# Substitutions in a nanobody against a RelE/ParE family toxin

The target is a RelE/ParE family toxin of a type II toxin-antitoxin system from Pseudomonadota.

Target sequence: MRIVRTTLFERSLRKLGASAADLEKLEADIAANPDAGDVIQGLRGARKARFSMAGRGKSGGGRAIYVLVVKKDVAYLLLAYSKKDQADLSPAQRKLLVEIVKELTDG

Starting nanobody, numbered sequentially along its chain: QVQLQESGGGLVQAGGSLRLSCAASGNDSSPSLYGWYRQAPGKEREFVAGILEGLDHPADSVKGRFTISRDNAKNTVYLQMNSLKPEDTAVYYCAAFKGLGLEDYWGQGTQVTVSS

A model of the two together, with the target as the first chain:
């Protein structure tokens, strides 16, 4: 399965300070078991994967939101965030994310 | 920091068209995700259209009538509104996002009024 990073994902990952090794492991884990991530209710089947951010002392938990497009054999990485920094998505952000996932899955 | 300024609102007859503009400025920042939202009196703010890396994502209610686009050279996002209806009357807001669950930047809003 191919992994495609959105610009949004890359910016959010950089803000977390995740290493290149952290990213490579996250992508390999998703590629090996794309269905393992938890389905996020209300986001049209987008999934959440856990990952570790080594090199920050005791590692914080990270989360990556991604969507599978099975007919294209691809997973789109949408957003990365820290478990401790997980705030509720704003109503505006949620609606926009829903439309992005819909477009990626319908295409 | 990013500052957003909307323009292009006004009064238009049903069936008419308007193009809204959202100019982005600020230090070192070029958000990759923008959205247009609208709010009519007494209603919650609703999503109109978004754009990620040049791909537009209109809401179902405006699909086929509204198009969002981006001019990276001008740091400007546009909302082309065609076949306007009275129910499109609202204050339209531009928003830019650093990332979901992170800081949002909003414009001041521009009034669109569609008369019968």
């Amino acid at each position: 399965m191919r992994i495609v990073r959105t610009t949004l994902f890359e910016r959010s990952l950089r803000k977390l300070g995740a290493s290149a090794a952290d990213l490579e492991k996250l992508e390999a884990d998703i590629a090996a078991n794309p269905d393992a991530g938890d389905v996020i209710q209300g986001l049209r089947g987008a999934r959440k994967a856990r990952f570790s951010m080594a090199g920050r002392g005791k590692s914080g938990g990270g989360r990556a939101i991604y969507v599978l497009v099975v007919k294209k054999d691809v997973a789109y990485l949408l957003l990365a965030y820290s478990k401790k920094d997980q705030a509720d998505l704003s109503p505006a952000q949620r609606k926009l994310l829903v439309e992005i996932v819909k477009e990626l899955t319908d295409g | 920091q990013v500052q957003l300024q909307e323009s292009g609102g006004g009064l238009v007859q049903a069936g008419g068209s308007l193009r809204l503009s959202c100019a982005a400025s600020g230090n070192d920042s070029s958000p990759s995700l923008y959205g247009w939202y609208r709010q009519a009196p007494g209603k919650e703010r609703e999503f109109v259209a978004g754009i990620l890396e040049g791909l537009d994502h209109p809401a179902d209610s405006v699909k086929g009538r509204f198009t969002i686009s981006r001019d990276n050279a001008k740091n400007t996002v546009y909302l082309q509104m065609n076949s306007l209806k009275p129910e499109d009357t609202a204050v339209y807001y531009c928003a830019a996002f650093k990332g979901l669950g992170l800081e949002d930047y909003w414009g001041q809003g521009t009034q669109v009024t569609v008369s019968s």

All structures and binding outcomes here are computed predictions, not measurements.

1. Carrying His57Glu and Phe97Leu, the binder is predicted to bind worse than the starting design, which remains the reference, the best design so far. In the reference, binder His57 in CDR2 lies against target Glu99, Ile100 and Glu103, while binder Phe97 in CDR3 rests on target Gln93 and Leu96. The variant has no reliable pose. A carboxylate beside two glutamates may be repelled, and leucine offers less surface than phenylalanine, but the effects cannot be separated.

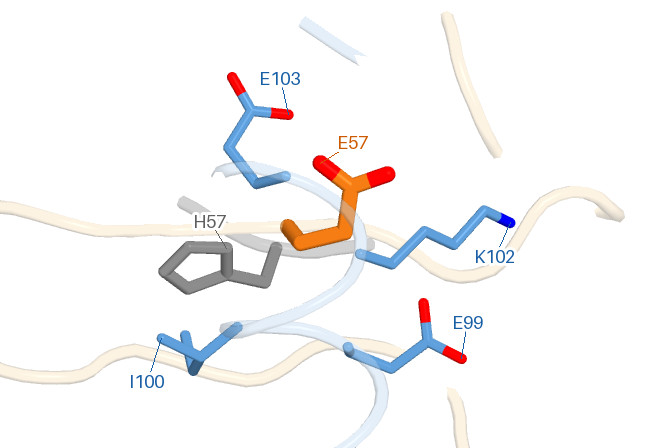
His57Glu beside target Glu99, Ile100, Lys102 and Glu103, with the old side chain gray, the new one orange and target residues blue. Throughout, dashed lines are the polar contacts of just the one model drawn; a bond that most other predictions lack is treated as absent in the text.

2. The set His57Tyr, Gly101Phe and Asp104Phe is predicted to underperform the reference. In the binder's CDR3, Gly101 makes a backbone hydrogen bond to target Gln93, and Asp104 hydrogen-bonds to target Ser90 and Gln93. With three larger aromatic residues, the binder cannot be placed confidently. Phenylalanine cannot replace the aspartate's hydrogen bonds, and the added bulk may crowd the loop.

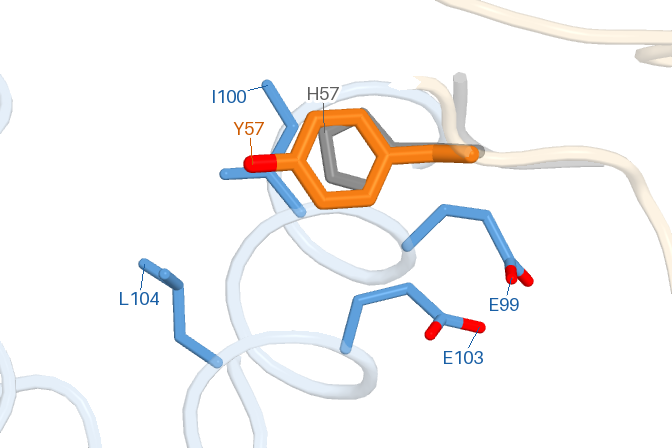
His57Tyr with target Glu99, Ile100, Glu103 and Leu104.

3. The variant with Ser32Glu and Phe97Tyr has about the same predicted affinity as the reference, which is kept. The binder adopts a different pose. Its Ser32 in CDR1 only grazes target Leu8 and Arg11, and the glutamate instead grazes target Ala92. The ring at binder position 97 moves from target Gln93 and Leu96 to Lys95, so this tie does not show that tyrosine can do the same job as phenylalanine.

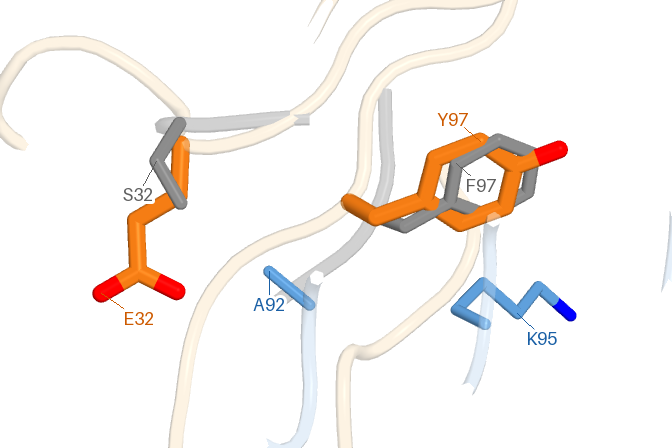
Phe97Tyr and Ser32Glu near target Ala92 and Lys95, with the old binder overlaid on the new pose.

4. Glu53Met, Phe97Gln and Leu100Thr leave the nanobody a weaker predicted binder. In the reference, binder Glu53 in CDR2 hydrogen-bonds to the side chain and backbone of target Thr7, and binder Leu100 in CDR3 nestles against target Leu79, Gln93 and Leu97. No dependable pose emerges for the variant. It gives up a hydrogen-bonding carboxylate and makes two residues that face target leucines polar, any of which could be costly.

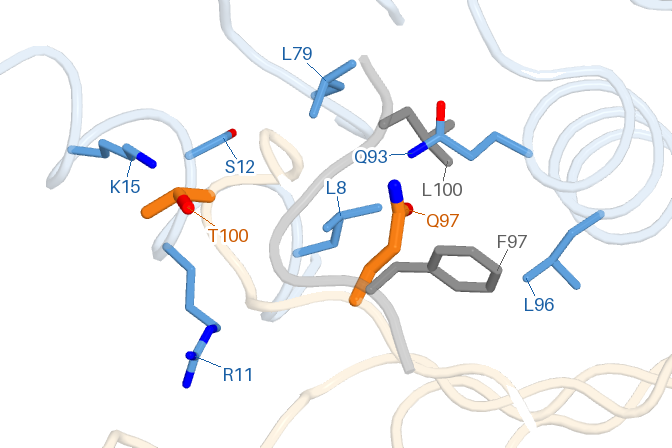
Leu100Thr and Phe97Gln overlaid on the reference pose, near target Leu79, Gln93 and Leu96.

5. Relative to the reference, Ser30Arg, Leu100Phe and Asp104Asn make the predicted interaction weaker. Binder Ser30 in CDR1 sits at the edge of target Arg11, so an arginine there could bring like charges together. Phenylalanine may also fit poorly beside target Leu79, and asparagine may alter the hydrogen bonds to target Ser90 and Gln93. These remain guesses, because the variant's placement is uncertain.

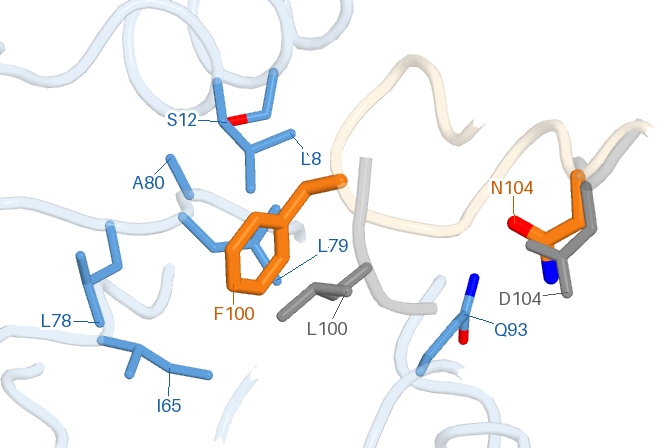
Leu100Phe and Asp104Asn overlaid on the reference pose, near target Ile65, Leu79 and Gln93.

6. If Gly101Thr and Leu102Ile are made, binding is expected to be poorer. Both original CDR3 residues form backbone hydrogen bonds with target Gln93, whereas the variant's contacts cannot be assigned. Threonine and isoleucine both branch at the beta carbon, which restricts the backbone, and they may disfavor the loop shape that those bonds require.

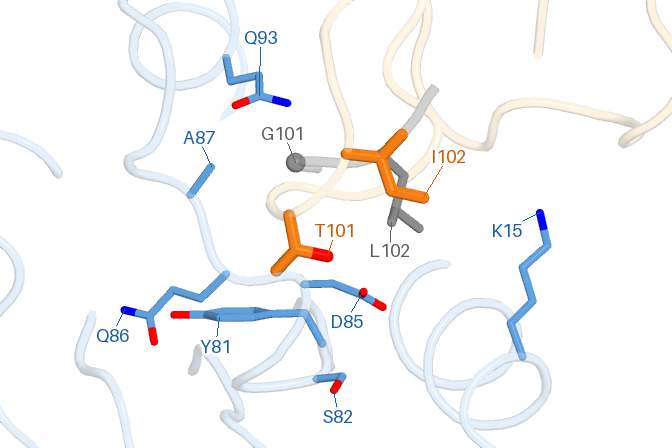
Gly101Thr and Leu102Ile with target Tyr81, Ser82 and Gln93.

7. Carrying Ser30Ile, Gly99Tyr and Leu100Val, the binder is predicted to bind much like the reference, which stays in place. Binder Ile30 gains a backbone hydrogen bond to target Arg11. Binder Tyr99 keeps the glycine's backbone bond to target Gln93 and leans on target Arg11 and Lys15, and binder Leu33 now reaches target Leu8. The shorter valine retains target Leu79 but exchanges Gln93 and Leu97 for Leu89. Gains and losses may roughly cancel.

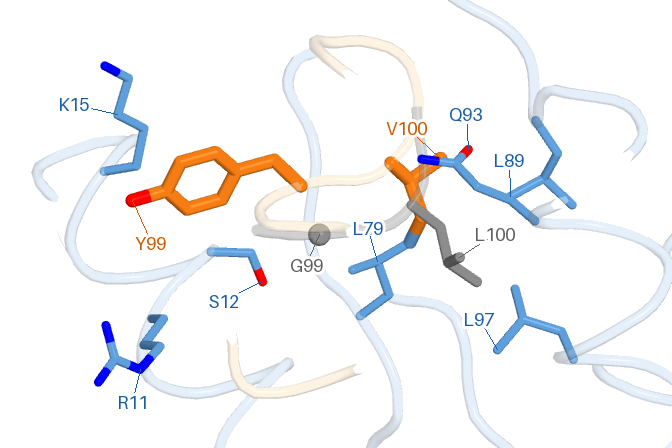
Leu100Val and Gly99Tyr among target Arg11, Lys15, Leu79, Leu89 and Gln93.

8. The set His57Ile, Phe97Gln and Gly101Gln underperforms the reference in predicted binding. The original residues all meet the target helix that runs from Gln93 to Glu103, and the variant finds no convincing pose. Losing two rings from that surface is a plausible cause, as is adding a side chain where the binder's glycine approaches target Gln93.

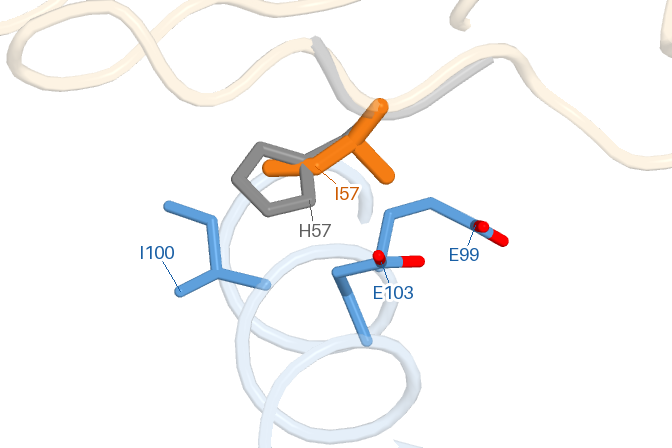
His57Ile overlaid on the reference pose, beside target Glu99, Ile100 and Glu103.

9. The variant with Ser32Asp and Leu52Phe shows a gain in predicted affinity and becomes the reference. Where serine made only glancing contact, binder Asp32 touches target Leu8, forms a backbone hydrogen bond to Arg11 and makes a salt bridge with Lys15. In CDR2, binder Phe52 keeps the leucine's contacts with target Leu8 and Ile100 and adds Thr6. Binder Leu33 and Glu53 also pick up target Leu8. An acid seems well suited to this basic helix, although the larger ring may share the credit.

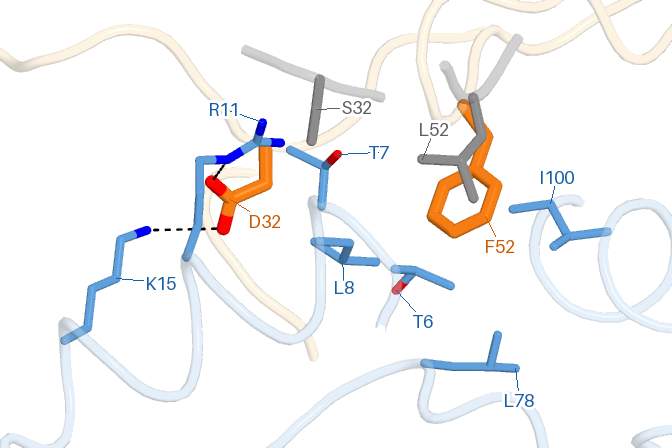
Leu52Phe and Ser32Asp with target Thr6, Leu8, Arg11, Lys15 and Ile100.

10. Glu53Asp leaves the nanobody about as good a binder in the prediction, and the reference keeps its glutamate. The shorter acid still lies against target Thr6 and Thr7 and hydrogen-bonds to Thr7. It loses the bond to the backbone of target Leu8, and binder Asp104 loses its packing against target Gln93. In this pose, the length of the acid appears to matter little.

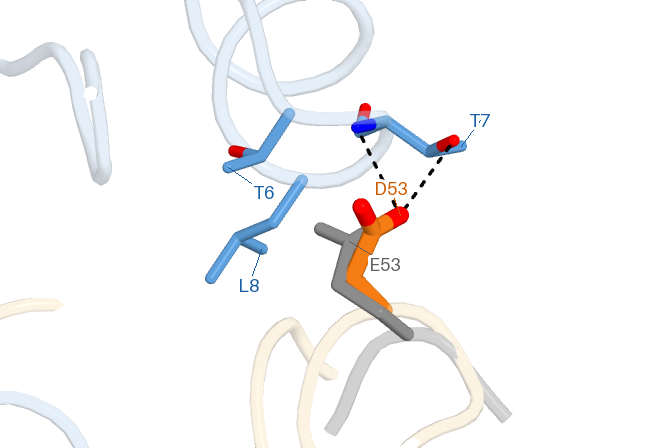
Glu53Asp beside target Thr6, Thr7 and Leu8.

11. Relative to the reference, Leu33Arg, Pro58Gly and Leu102Ser make the modelled interaction far weaker. Binder Leu33 in CDR1 sits against target Leu8 and Leu96, a nonpolar setting that probably suits a charge badly. Binder Pro58 only brushes target Glu99, but glycine could loosen CDR2, and serine could disturb the backbone bond from binder position 102 to target Gln93. There is no trustworthy pose against which to check these ideas.

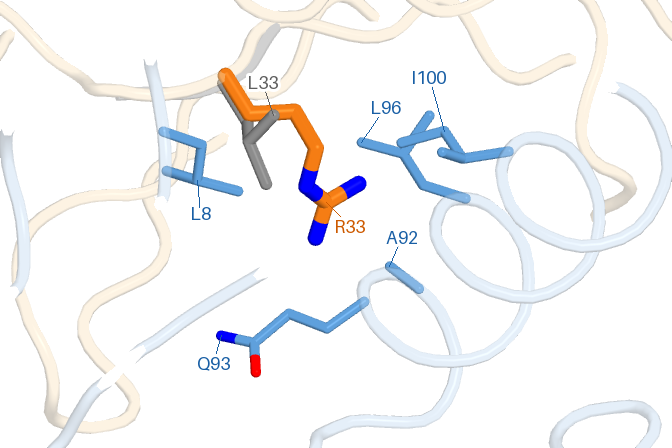
Leu33Arg overlaid on the reference pose, near target Leu8, Leu96 and Ile100.

12. If Gly50Phe and Leu100Val are made, predicted binding is poorer. Binder Gly50 in CDR2 is just within reach of target Leu96, and binder Leu100 now lies among target Ile65, Leu79, Leu89, Gln93 and Leu97. The variant's pose is unresolved. Because valine is tolerated in variant 7, suspicion falls on the phenylalanine, which may lack room, though neither substitution is tested alone.

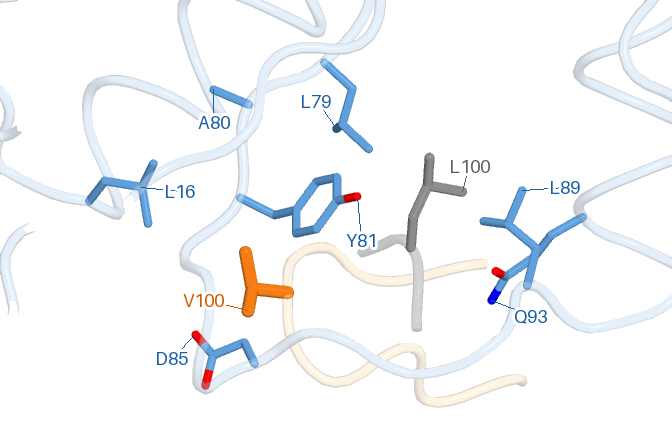
Leu100Val overlaid on the reference pose, near target Leu79, Tyr81, Leu89 and Gln93.

13. Carrying Phe97Leu and Asp104Asn, the binder is predicted to bind far worse than the reference. Binder Phe97 covers target Ala92, Gln93 and Leu96, next to the hydrogen bonds from binder Asp104 to target Ser90 and Gln93. Both substitutions look conservative, yet no confident placement remains. Each also appears in an earlier unfavorable variant, suggesting that this patch needs the ring, the carboxylate or both.

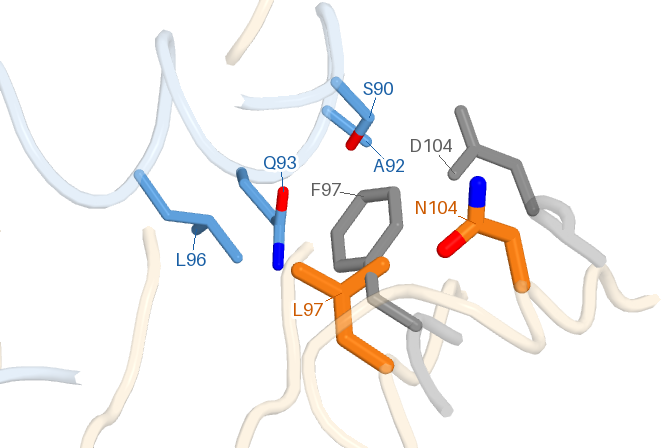
Phe97Leu and Asp104Asn with target Ser90, Ala92, Gln93 and Leu96.

14. The set Phe52Tyr, Glu53Lys and Leu100Met is predicted to underperform the reference by a wide margin. The new contacts cannot be read reliably. Lysine reverses the charge of the residue that bonds to target Thr7 and Leu8, not far from target Arg11, and is a likely culprit. A new hydroxyl near target Leu8 and Ile100, or a flexible methionine near target Leu79, could also contribute.

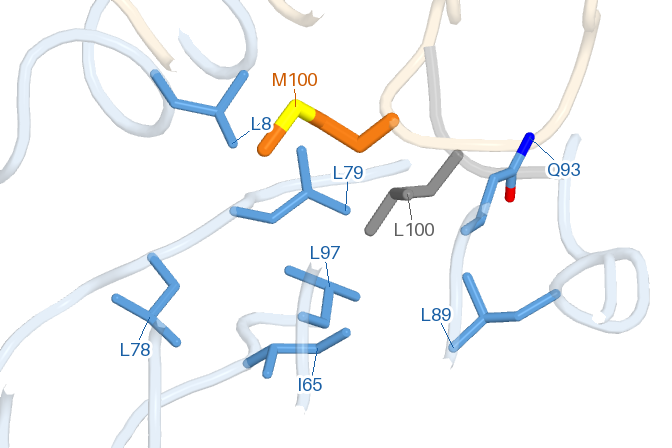
Leu100Met overlaid on the reference pose, among target Ile65, Leu79, Leu89 and Leu97.

15. The variant with Ser30Glu, Phe52Asp and Leu100Val shows a large gain in predicted affinity, and all three substitutions are carried forward. Binder Glu30, replacing a serine with no stable contact, forms a salt bridge with target Arg11 and a backbone hydrogen bond to Lys15. Binder Glu53 trades its bonds to target Thr7 for another salt bridge with Arg11. Binder Val100 keeps target Leu79 and Leu89 while exchanging Ile65, Gln93 and Leu97 for Tyr81 and Asp88. Binder Asp52 loses the ring's packing and has no steady partner, so contacts do not explain its role. Added negative charge near the basic helix may be what helps.

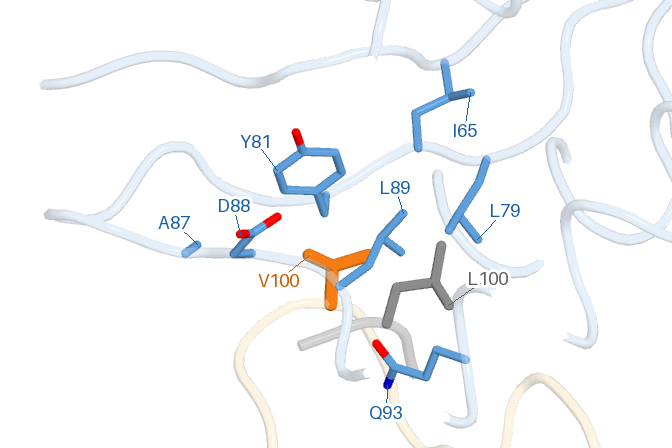
Leu100Val with target Leu79, Tyr81, Asp88 and Leu89.

16. Pro31Asp, His57Leu and Ala59Ser leave the nanobody a much weaker predicted binder. Binder Asp31 gains a backbone hydrogen bond to target Arg11, which the proline only skirted, but neighboring Glu30 loses its links to target Arg11 and Lys15. Binder Leu57 keeps target Ile100 but loses the histidine's packing and hydrogen bond with target Glu103. Binder position 59 stays marginal to target Glu99. The proline may hold CDR1 in shape, and histidine may suit its partly polar site better than leucine.

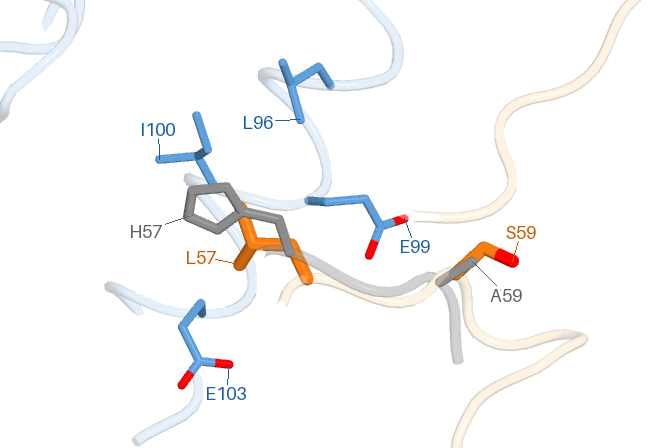
His57Leu and Ala59Ser beside target Leu96, Glu99, Ile100 and Glu103.

17. Relative to the reference, Gly99Tyr makes the predicted interaction stronger, and it is kept. The glycine offered a backbone hydrogen bond to target Gln93. In a shifted pose, the tyrosine settles against target Leu79, Tyr81, Leu89 and Gln93, and its backbone pairs with that of target Ser82. Binder Asp52 gains a salt bridge to target Arg11 as binder Glu30 loses one, and binder Val100 leaves target Tyr81. The ring probably helps by covering this largely nonpolar patch. In variant 7 it faces target Arg11 and Lys15 instead, so its value seems to depend on the surrounding sequence.

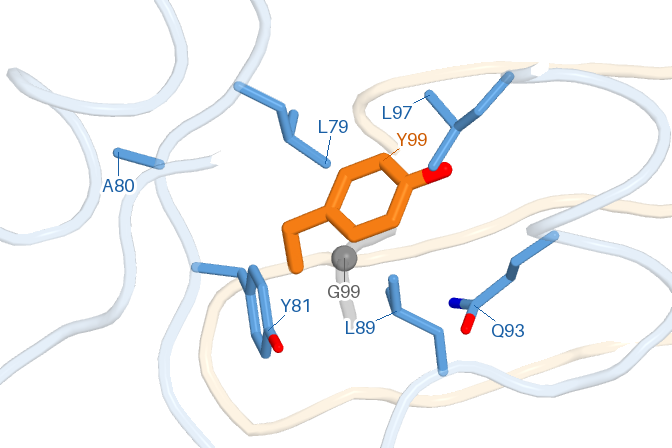
Gly99Tyr among target Leu79, Tyr81, Leu89 and Gln93.

18. If Leu102Lys is made, binding is expected to be poorer. Binder Leu102 now lies along target Tyr81, Lys83, Asp88 and Leu89, with a backbone pairing to target Ser82. Lysine exchanges these for contact and a salt bridge with target Asp85. The pose shifts, binder Tyr99 leaves target Leu79 and Tyr81, and binder Asp52 loses target Arg11. The new ion pair apparently cannot repay those losses.

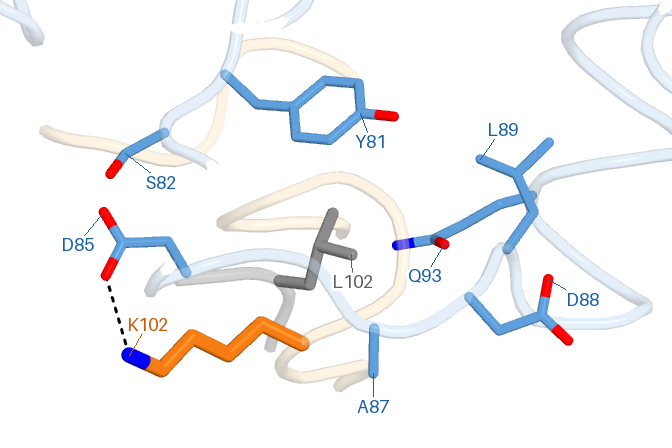
Leu102Lys with target Tyr81, Ser82, Asp85, Asp88 and Leu89.

19. Carrying Tyr34Ile, Pro58Asn and Ala59Lys, the binder is predicted to bind far worse than the reference. Binder Tyr34 hardly meets target Leu96, and binder Pro58 and Ala59 hardly meet target Glu99, yet the variant has no reliable pose. Direct contacts do not explain the loss. These residues may instead support the shape of CDR1 and CDR2.

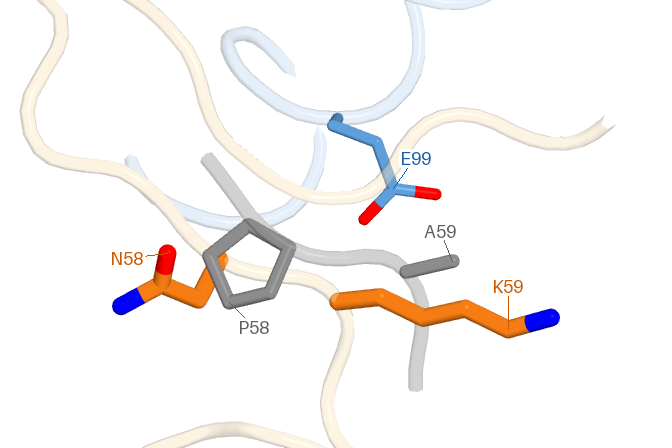
Pro58Asn and Ala59Lys near target Glu99.

The best design is variant 17, which is predicted to bind far better than the start and has a confidently modelled interface. It differs from the start by Ser30Glu, Ser32Asp, Leu52Asp, Gly99Tyr and Leu100Val.

Final sequence: QVQLQESGGGLVQAGGSLRLSCAASGNDSEPDLYGWYRQAPGKEREFVAGIDEGLDHPADSVKGRFTISRDNAKNTVYLQMNSLKPEDTAVYYCAAFKYVGLEDYWGQGTQVTVSS

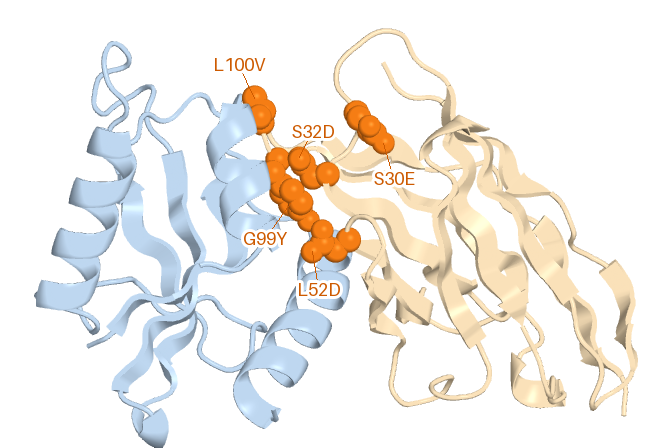
The final complex, with the target pale blue, the binder pale orange and side chains that differ from the start as orange spheres.

The predictions favor a binder that meets three parts of this target. Opposite target Arg11 and Lys15, they favor acids at binder positions 30, 32, 52 and 53, although none of the added acids is tested alone. Over target Leu79, Tyr81 and Leu89, they favor tyrosine at binder position 99 and leucine at 102. The backbones of these two residues and of binder Gly101 pair with target Ser82, while the compact binder Val100 lies against target Lys15 and Leu16.

Along the target helix from Ala92 to Glu103, the predictions favor keeping the binder's original residues: nonpolar Leu33, aromatic Phe97, and hydrogen-bonding His57 and Asp104. Binder framework residues Tyr37, Phe47, Asp60 and Trp106 also contact this helix, but are never varied.

The predictions disfavor trading the packing of binder Leu102 for a lysine salt bridge. With less certainty, because the substitutions come in groups, they also disfavor positive charge at binder positions 30, 33 and 53, larger residues in place of Gly50 or Gly101, and replacement of Pro31 or Pro58.